Fitting a minibinder to a DUF4440 protein

A methionine projects from a strand of the target, a DUF4440 domain-containing protein from Eubacteriales Family XII. Incertae Sedis, and meets a helix of a 70-residue minibinder. Around it lies a largely hydrophobic surface with scattered charges. All structures and binding outcomes here are computed rather than measured.

Target sequence: MERSLDQIRKDIDKGNAKWIQAWKNQDSVALSNAFHPNGAILTDGGAMMHGRKEIAEGIGQTMKRIGRAVFTIETIDVYHVDGDIYEKGKYTLTTEHTEDSSGNFVVVWKYGEDGELYFYRDIGI

Starting binder: MKSEEAEKILKELANEKGMSADEKEELIHRVLIEIAKKFDNDDEMSPEELRLIIAFFDVYVEIKEANKKN

Here is the predicted structure of the unmutated complex.
Amino acid sequence: MERSLDQIRKDIDKGNAKWIQAWKNQDSVALSNAFHPNGAILTDGGAMMHGRKEIAEGIGQTMKRIGRAVFTIETIDVYHVDGDIYEKGKYTLTTEHTEDSSGNFVVVWKYGEDGELYFYRDIGI
Amino acid sequence: MKSEEAEKILKELANEKGMSADEKEELIHRVLIEIAKKFDNDDEMSPEELRLIIAFFDVYVEIKEANKKN
């Protein structure tokens, strides 16, 4: 089950594509399925969402508030440290109802039992 | 936040005698936000910096899940 950095990078690209598509479609269930079952996100407002159900519910409320949302994501670095996978990157976000934003991010990724790569820990929007 | 400060905070969180669950959650939340702001650059990250994200986040998840069961 060891994977090269090249394979990990391809799998990160797939996960980021799911994120981008889910926000564009305002599809909170699809977004939650891009997370590991034990995944968690801390929002900038301080709310913790843990597990797919909480993520779908919380992100769904955000999707209704901000409207159609278009992310771009650029991966800067990928690290594999002590079995944990980290991505450092840049995002832009354009929304229908709120101010555009951009910034850097770091997320933790984790392979699921199905062999697919999922968002695991996210300090985000 | 310096790695030394982060390690001290992790030790304080392990010492349950000094903090309520609500106080621990507030502290972890502020530390995670500070970590996010500190990494808002293009510089390469050290393994020490990366481990902080998981360390604090996992403690936060544990506390939140324990509180749901109470």

That methionine is target Met48. The binder covers the site with helices 2 and 3 and the loop between them. Each round mutates the reference, the best binder so far.

Round 1 tries Y60H, which is predicted to weaken binding. On helix 3, the tyrosine rests against target Leu42 and Met48, whereas histidine reaches only Met48. The smaller, more polar ring probably covers this patch less well.

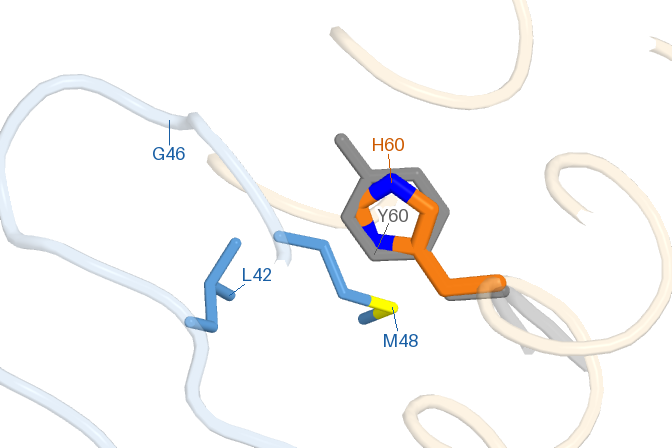
Y60H beside Leu42, Gly46 and Met48, with the old side chain gray, the new one orange and target residues blue. The close-ups each come from a single predicted structure, whose polar contacts are dashed; the text follows the consensus of the predictions, so the two can differ.

Round 2 pairs H29L with L50D, and the predicted effect is negative. On helix 2, Leu29 keeps target Leu42 but loses Gly46. On helix 3, Asp50 gains a salt bridge to target Lys88 and trades packing on Tyr79 for a hydrogen bond. Burying a charge may cost more than these bonds repay, though either mutation could be responsible.

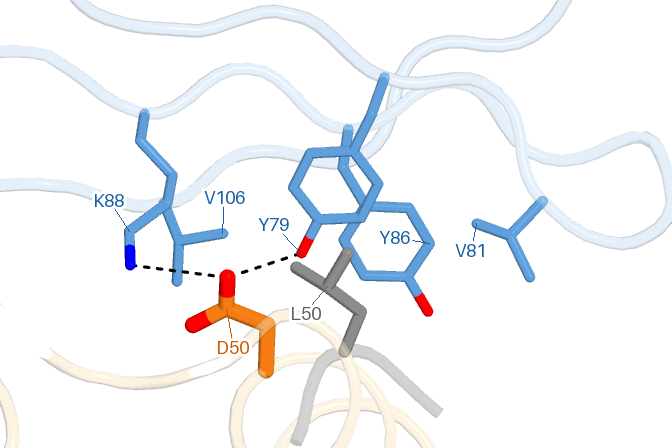
L50D among target Tyr79, Tyr86, Lys88 and Val106.

In round 3, I54L and V61L are predicted to stabilize the complex, and both are carried forward. On helix 3, Leu61 keeps valine's contacts with target Met48 and His50 and adds Ala40. Leu54 only grazes target Asp84, Tyr86 and Val108, where isoleucine packs. The longer reach at 61 is a plausible cause, but it is not isolated.

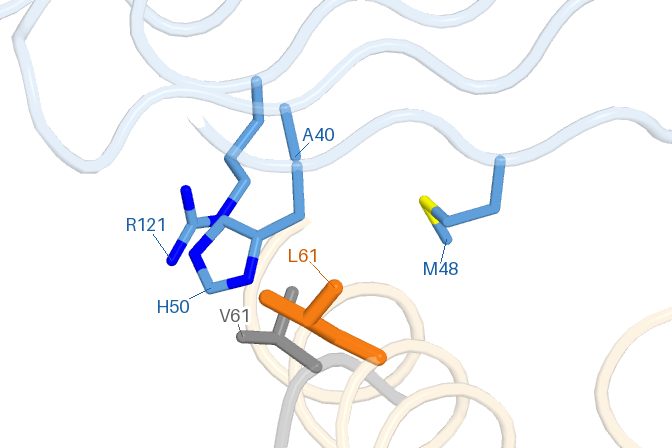
V61L near target Ala40, Met48, His50 and Arg121.

Round 4 brings M45F and K64S, which are predicted to strengthen binding and join the reference. Loop residue Phe45 meets target Tyr79, Lys88 and Val106 just as methionine does, and Ser64, like lysine, touches target Met48. These unchanged partners leave the gain unexplained.

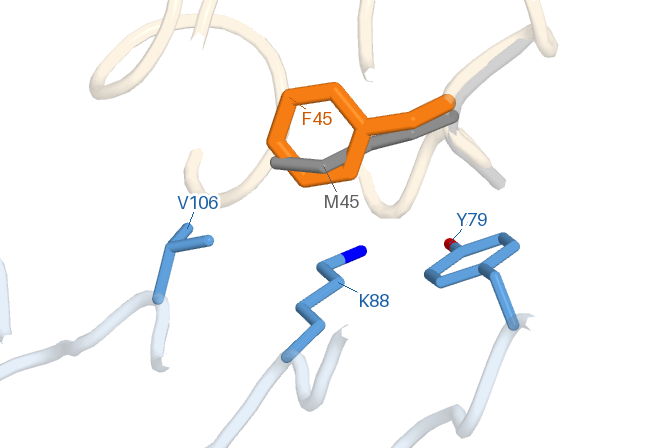
M45F beside target Tyr79, Lys88 and Val106.

Round 5 tests D58S, and the predicted effect is neutral, so the reference keeps aspartate. Serine gives up a salt bridge from helix 3 to target Arg121 and finds no lasting replacement. Such ion pairs often add little because water competes for both charges.

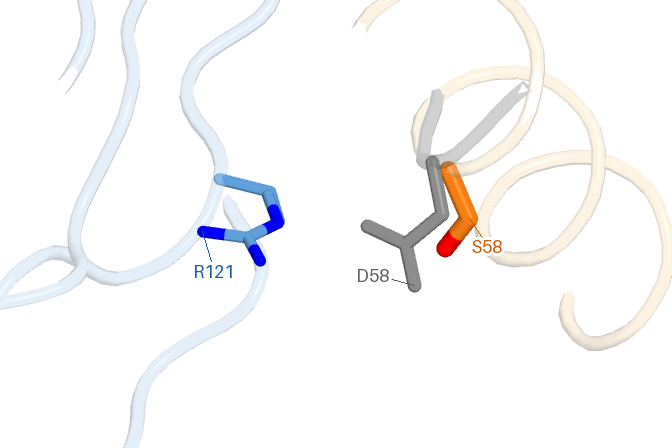
D58S opposite target Arg121.

In round 6, F39H with E44T is predicted to destabilize the complex. Phe39 on helix 2 lies against target Lys88, Asn104, Phe105 and Val106, while histidine merely brushes Lys88 and Asn104. In the loop, Thr44 removes a like charge near target Asp77, but the lost packing seems to outweigh any relief.

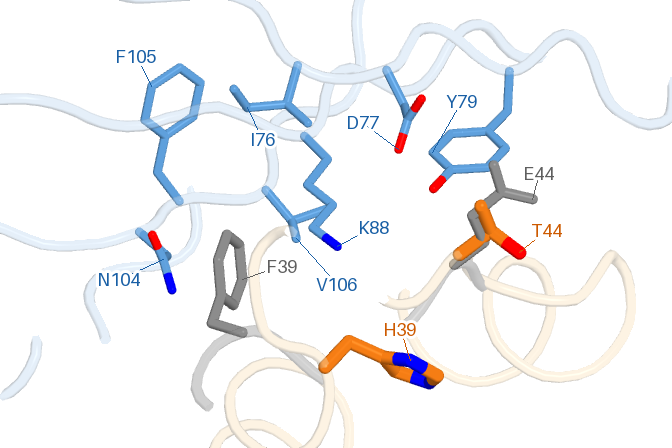
F39H and E44T with target Asp77, Lys88, Asn104, Phe105 and Val106.

Round 7 combines E49L and F57Y, with a strongly negative predicted effect. Neither residue at binder position 49 makes steady contact. Phe57 on helix 3 nestles among target Ala40, Ile41, Leu42, Met48, Arg121 and Ile123. Tyrosine adds hydrogen bonds to the target backbone but loses packing on Ile41 and Leu42, suggesting that the pocket accommodates a hydroxyl poorly.

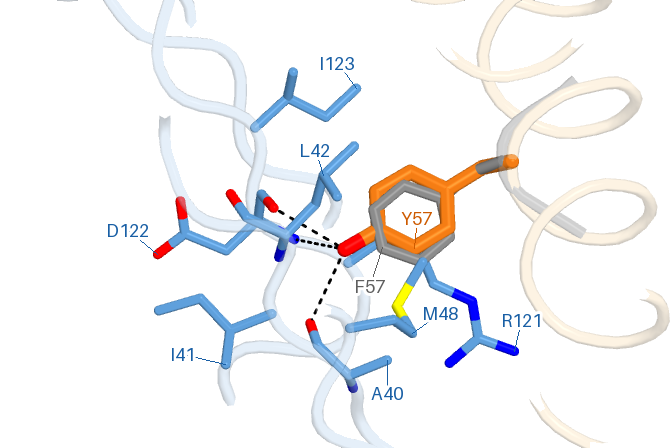
F57Y among target Ala40, Ile41, Leu42, Asp122 and Ile123.

Round 8 makes D40M, which is predicted to strengthen binding and enters the reference. The aspartate on helix 2 has no steady partner, whereas methionine reaches target Lys88, Asn104 and Val106. Its flexible, nonpolar chain probably fills unused space. Nearby, binder Leu32 and Ala36 gain contact with target Ile123, although binder Phe39 leaves target Asn104 and Phe105.

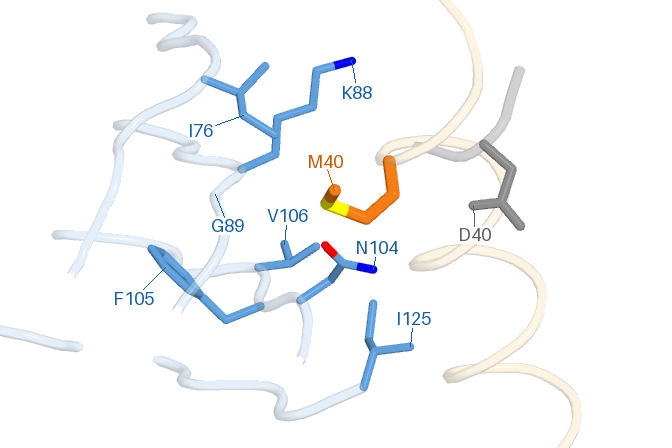
D40M near target Lys88, Asn104 and Val106, with the old binder laid onto the new pose.

In round 9, A36I and E44P are predicted to destabilize the complex greatly. Ile36 on helix 2 retains alanine's partners, target Ile123 and Ile125, but binder Leu32 and Lys37 lose their hold there. Pro44 skims target Tyr79, where glutamate has no steady contact. Crowding of the helix or stiffening of the loop could be the cause.

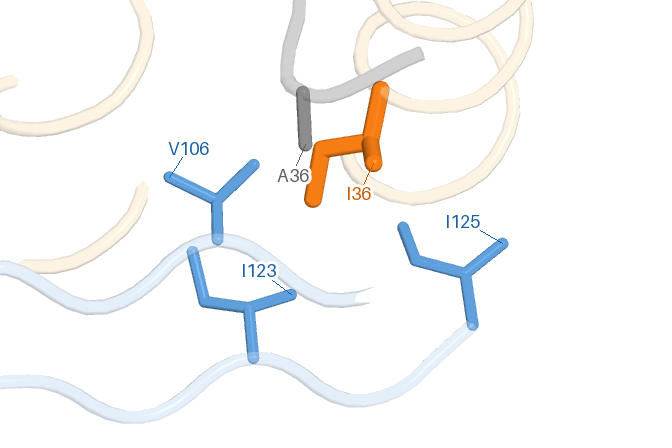
A36I beside target Val106, Ile123 and Ile125.

Round 10 tries H29Y, and the predicted effect is negative. Both rings touch target Leu42, but binder Leu32, Phe57 and Leu61 lose target Ile123, Ile41 and Ala40, respectively. The larger ring may shift how the binder sits.

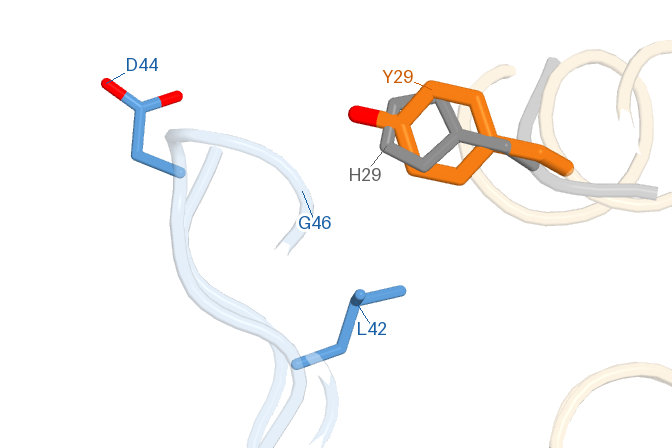
H29Y near target Leu42, Asp44 and Gly46.

Round 11 joins R51H to L54K, a pair predicted to weaken binding. On helix 3, His51 replaces arginine's salt bridge to target Asp82 and packing on Val81 with hydrogen bonds to Asp82 and Tyr86. Lys54 leaves target Tyr120 and pairs with Asp84. The new polar bonds apparently do not repay the losses.

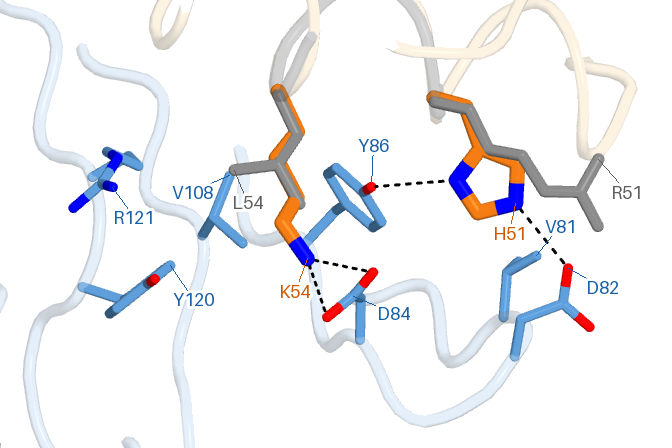
R51H and L54K with target Val81, Asp82, Asp84, Tyr86 and Tyr120.

For A36W and R51I in round 12, the predicted effect is strongly negative. Trp36 spreads onto target Val106, Arg121 and Asp122 but leaves Ile125, and Ile51 keeps target Val81 without the bridge to Asp82. Binder Met40, Leu50 and Leu54 also lose contacts, so the bulky ring may displace both helices.

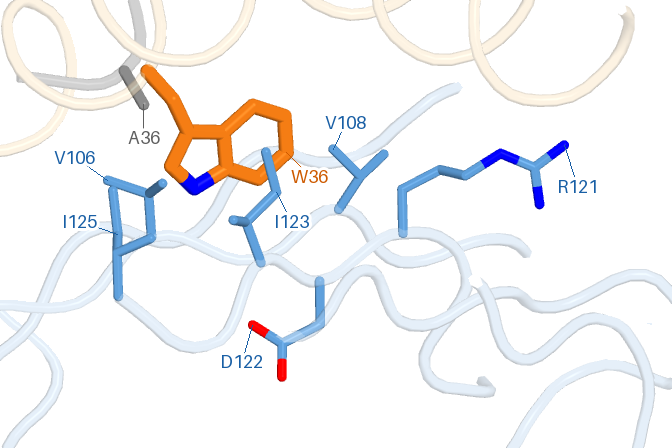
A36W among target Val106, Arg121, Asp122, Ile123 and Ile125.

Round 13 tests L61Q, which is predicted to weaken binding sharply. Glutamine keeps target Met48 and His50 and hydrogen-bonds to the latter, yet loses Ala40 and Arg121. Since the side chains are similar in size, leucine's nonpolar, branched tip probably makes the difference.

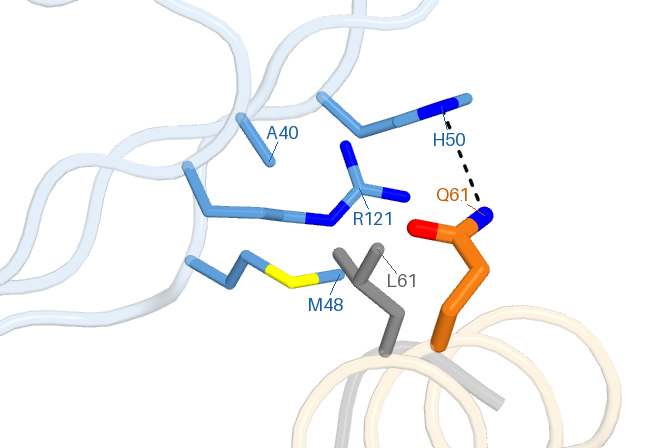
L61Q beside target Ala40, Met48, His50 and Arg121.

In round 14, M40H is predicted to destabilize the complex. Histidine holds none of methionine's contacts with target Lys88, Asn104 and Val106, and binder Leu32 and Ala36 release target Ile123. Like aspartate, it seems too polar or too short for this spot.

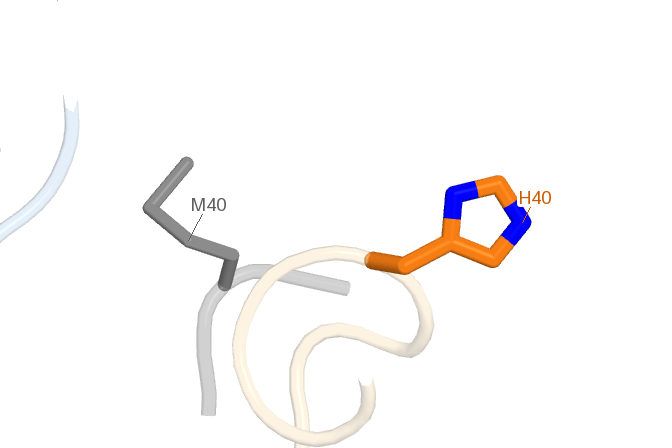
M40H with the old binder laid onto the new pose and no target residue close enough to draw.

Round 15 makes Y60L, with a negative predicted effect. Leucine only skims target Leu42 and Met48, which tyrosine covers. Taken with round 1, this suggests that neither a small ring nor hydrophobicity alone replaces a broad aromatic side chain.

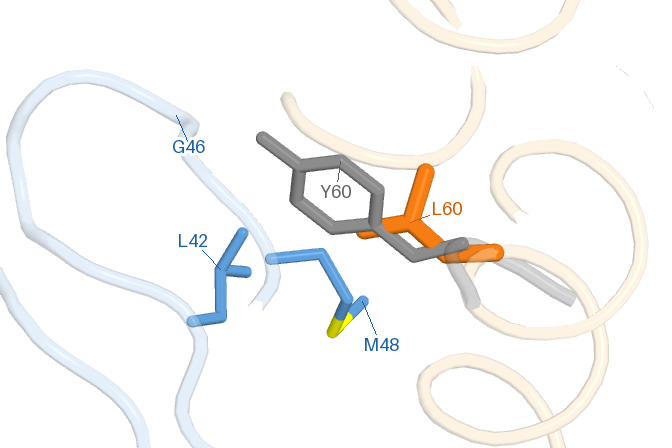
Y60L near target Leu42, Gly46 and Met48.

In round 16, L50K and S64Q are predicted to destabilize the complex severely. The variant cannot be placed reliably, so its contacts are unknown. Leu50 in the reference lies against target Tyr79, Val81 and Tyr86, where a charge may be unwelcome, as in round 2.

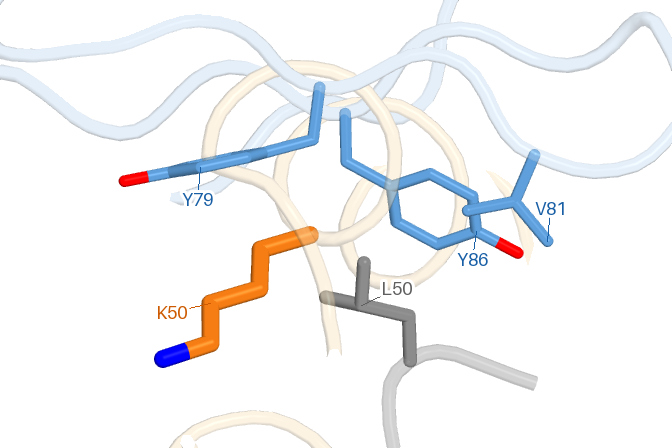
L50K beside target Tyr79, Val81 and Tyr86, with the variant laid onto the earlier design's pose.

Round 17 couples A36I with N67K and is predicted to weaken binding. Binder position 67 has no steady contact before or after. Ile36 adds target Val106, but binder Lys37, Phe39 and Phe57 lose target Ile125, Tyr86 and Ile41, respectively. Extra bulk at 36 again appears to disturb packing elsewhere.

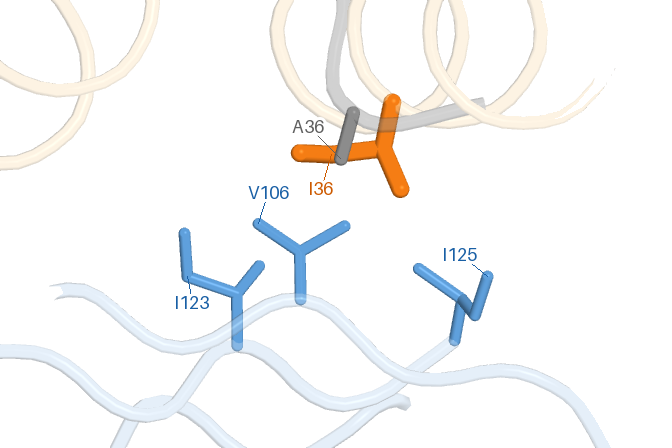
A36I with target Val106, Ile123 and Ile125.

Round 18 brings L54N and S64V, and the predicted effect is strongly negative. Asn54 exchanges packing on target Tyr120 for hydrogen bonds to Asp84 and Tyr86, while Val64 keeps target Met48. As in round 11, polarity at 54 is a likely but unproven cause.

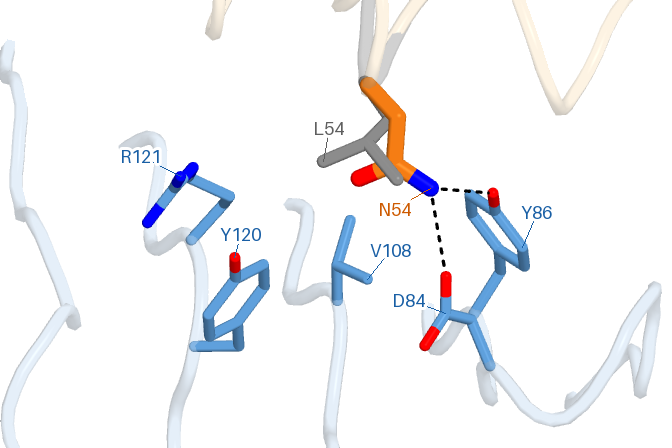
L54N among target Asp84, Tyr86 and Tyr120.

In round 19, F39K and L61M are predicted to weaken binding greatly. Lys39 retains the backbone hydrogen bond to target Lys88 but loses the ring's packing on Tyr79, Tyr86, Glu87, Lys88 and Val106. Met61 loses target Ala40, as glutamine does. Both losses may contribute.

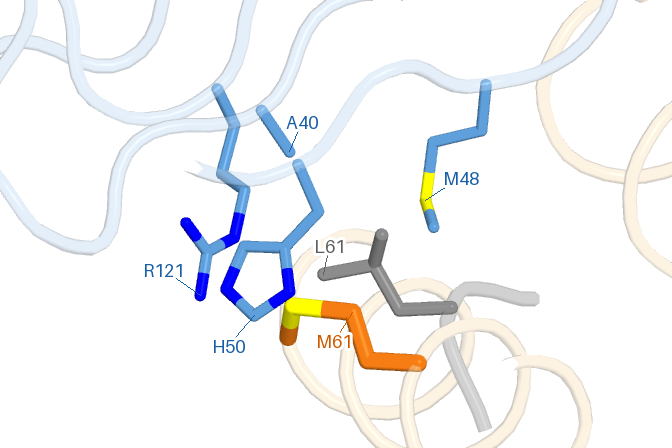
L61M near target Ala40, Met48, His50 and Arg121.

The best design is the reference from round 8, carrying D40M, M45F, I54L, V61L and K64S. It is predicted to bind far more strongly than the start, and its interface is modelled with confidence.

Final binder: MKSEEAEKILKELANEKGMSADEKEELIHRVLIEIAKKFMNDDEFSPEELRLILAFFDVYLEISEANKKN

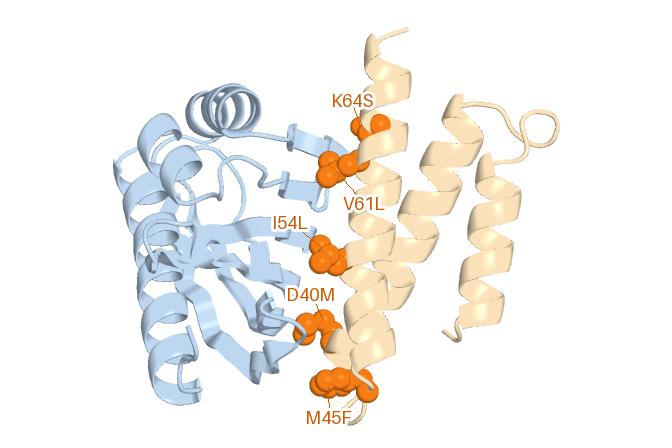
The final complex, with the target pale blue, the binder pale orange and side chains that differ from the start as orange spheres.

The predictions favor a binder with closely fitted nonpolar side chains on both helices. Single mutations give the clearest evidence: Met40 reaching target Lys88, Asn104 and Val106, Tyr60 covering target Leu42 and Met48, and Leu61 extending to target Ala40. They also favor histidine over tyrosine at binder position 29, while the salt bridge from position 58 appears dispensable.

Paired mutations suggest, less firmly, that the binder needs phenylalanine at 39 and 57, leucine at 50 and 54, a small residue at 36, and arginine at 51 facing target Asp82. The predictions disfavor added bulk at 36 and polar or charged replacements at the packed hydrophobic positions, even when these form new hydrogen bonds or salt bridges.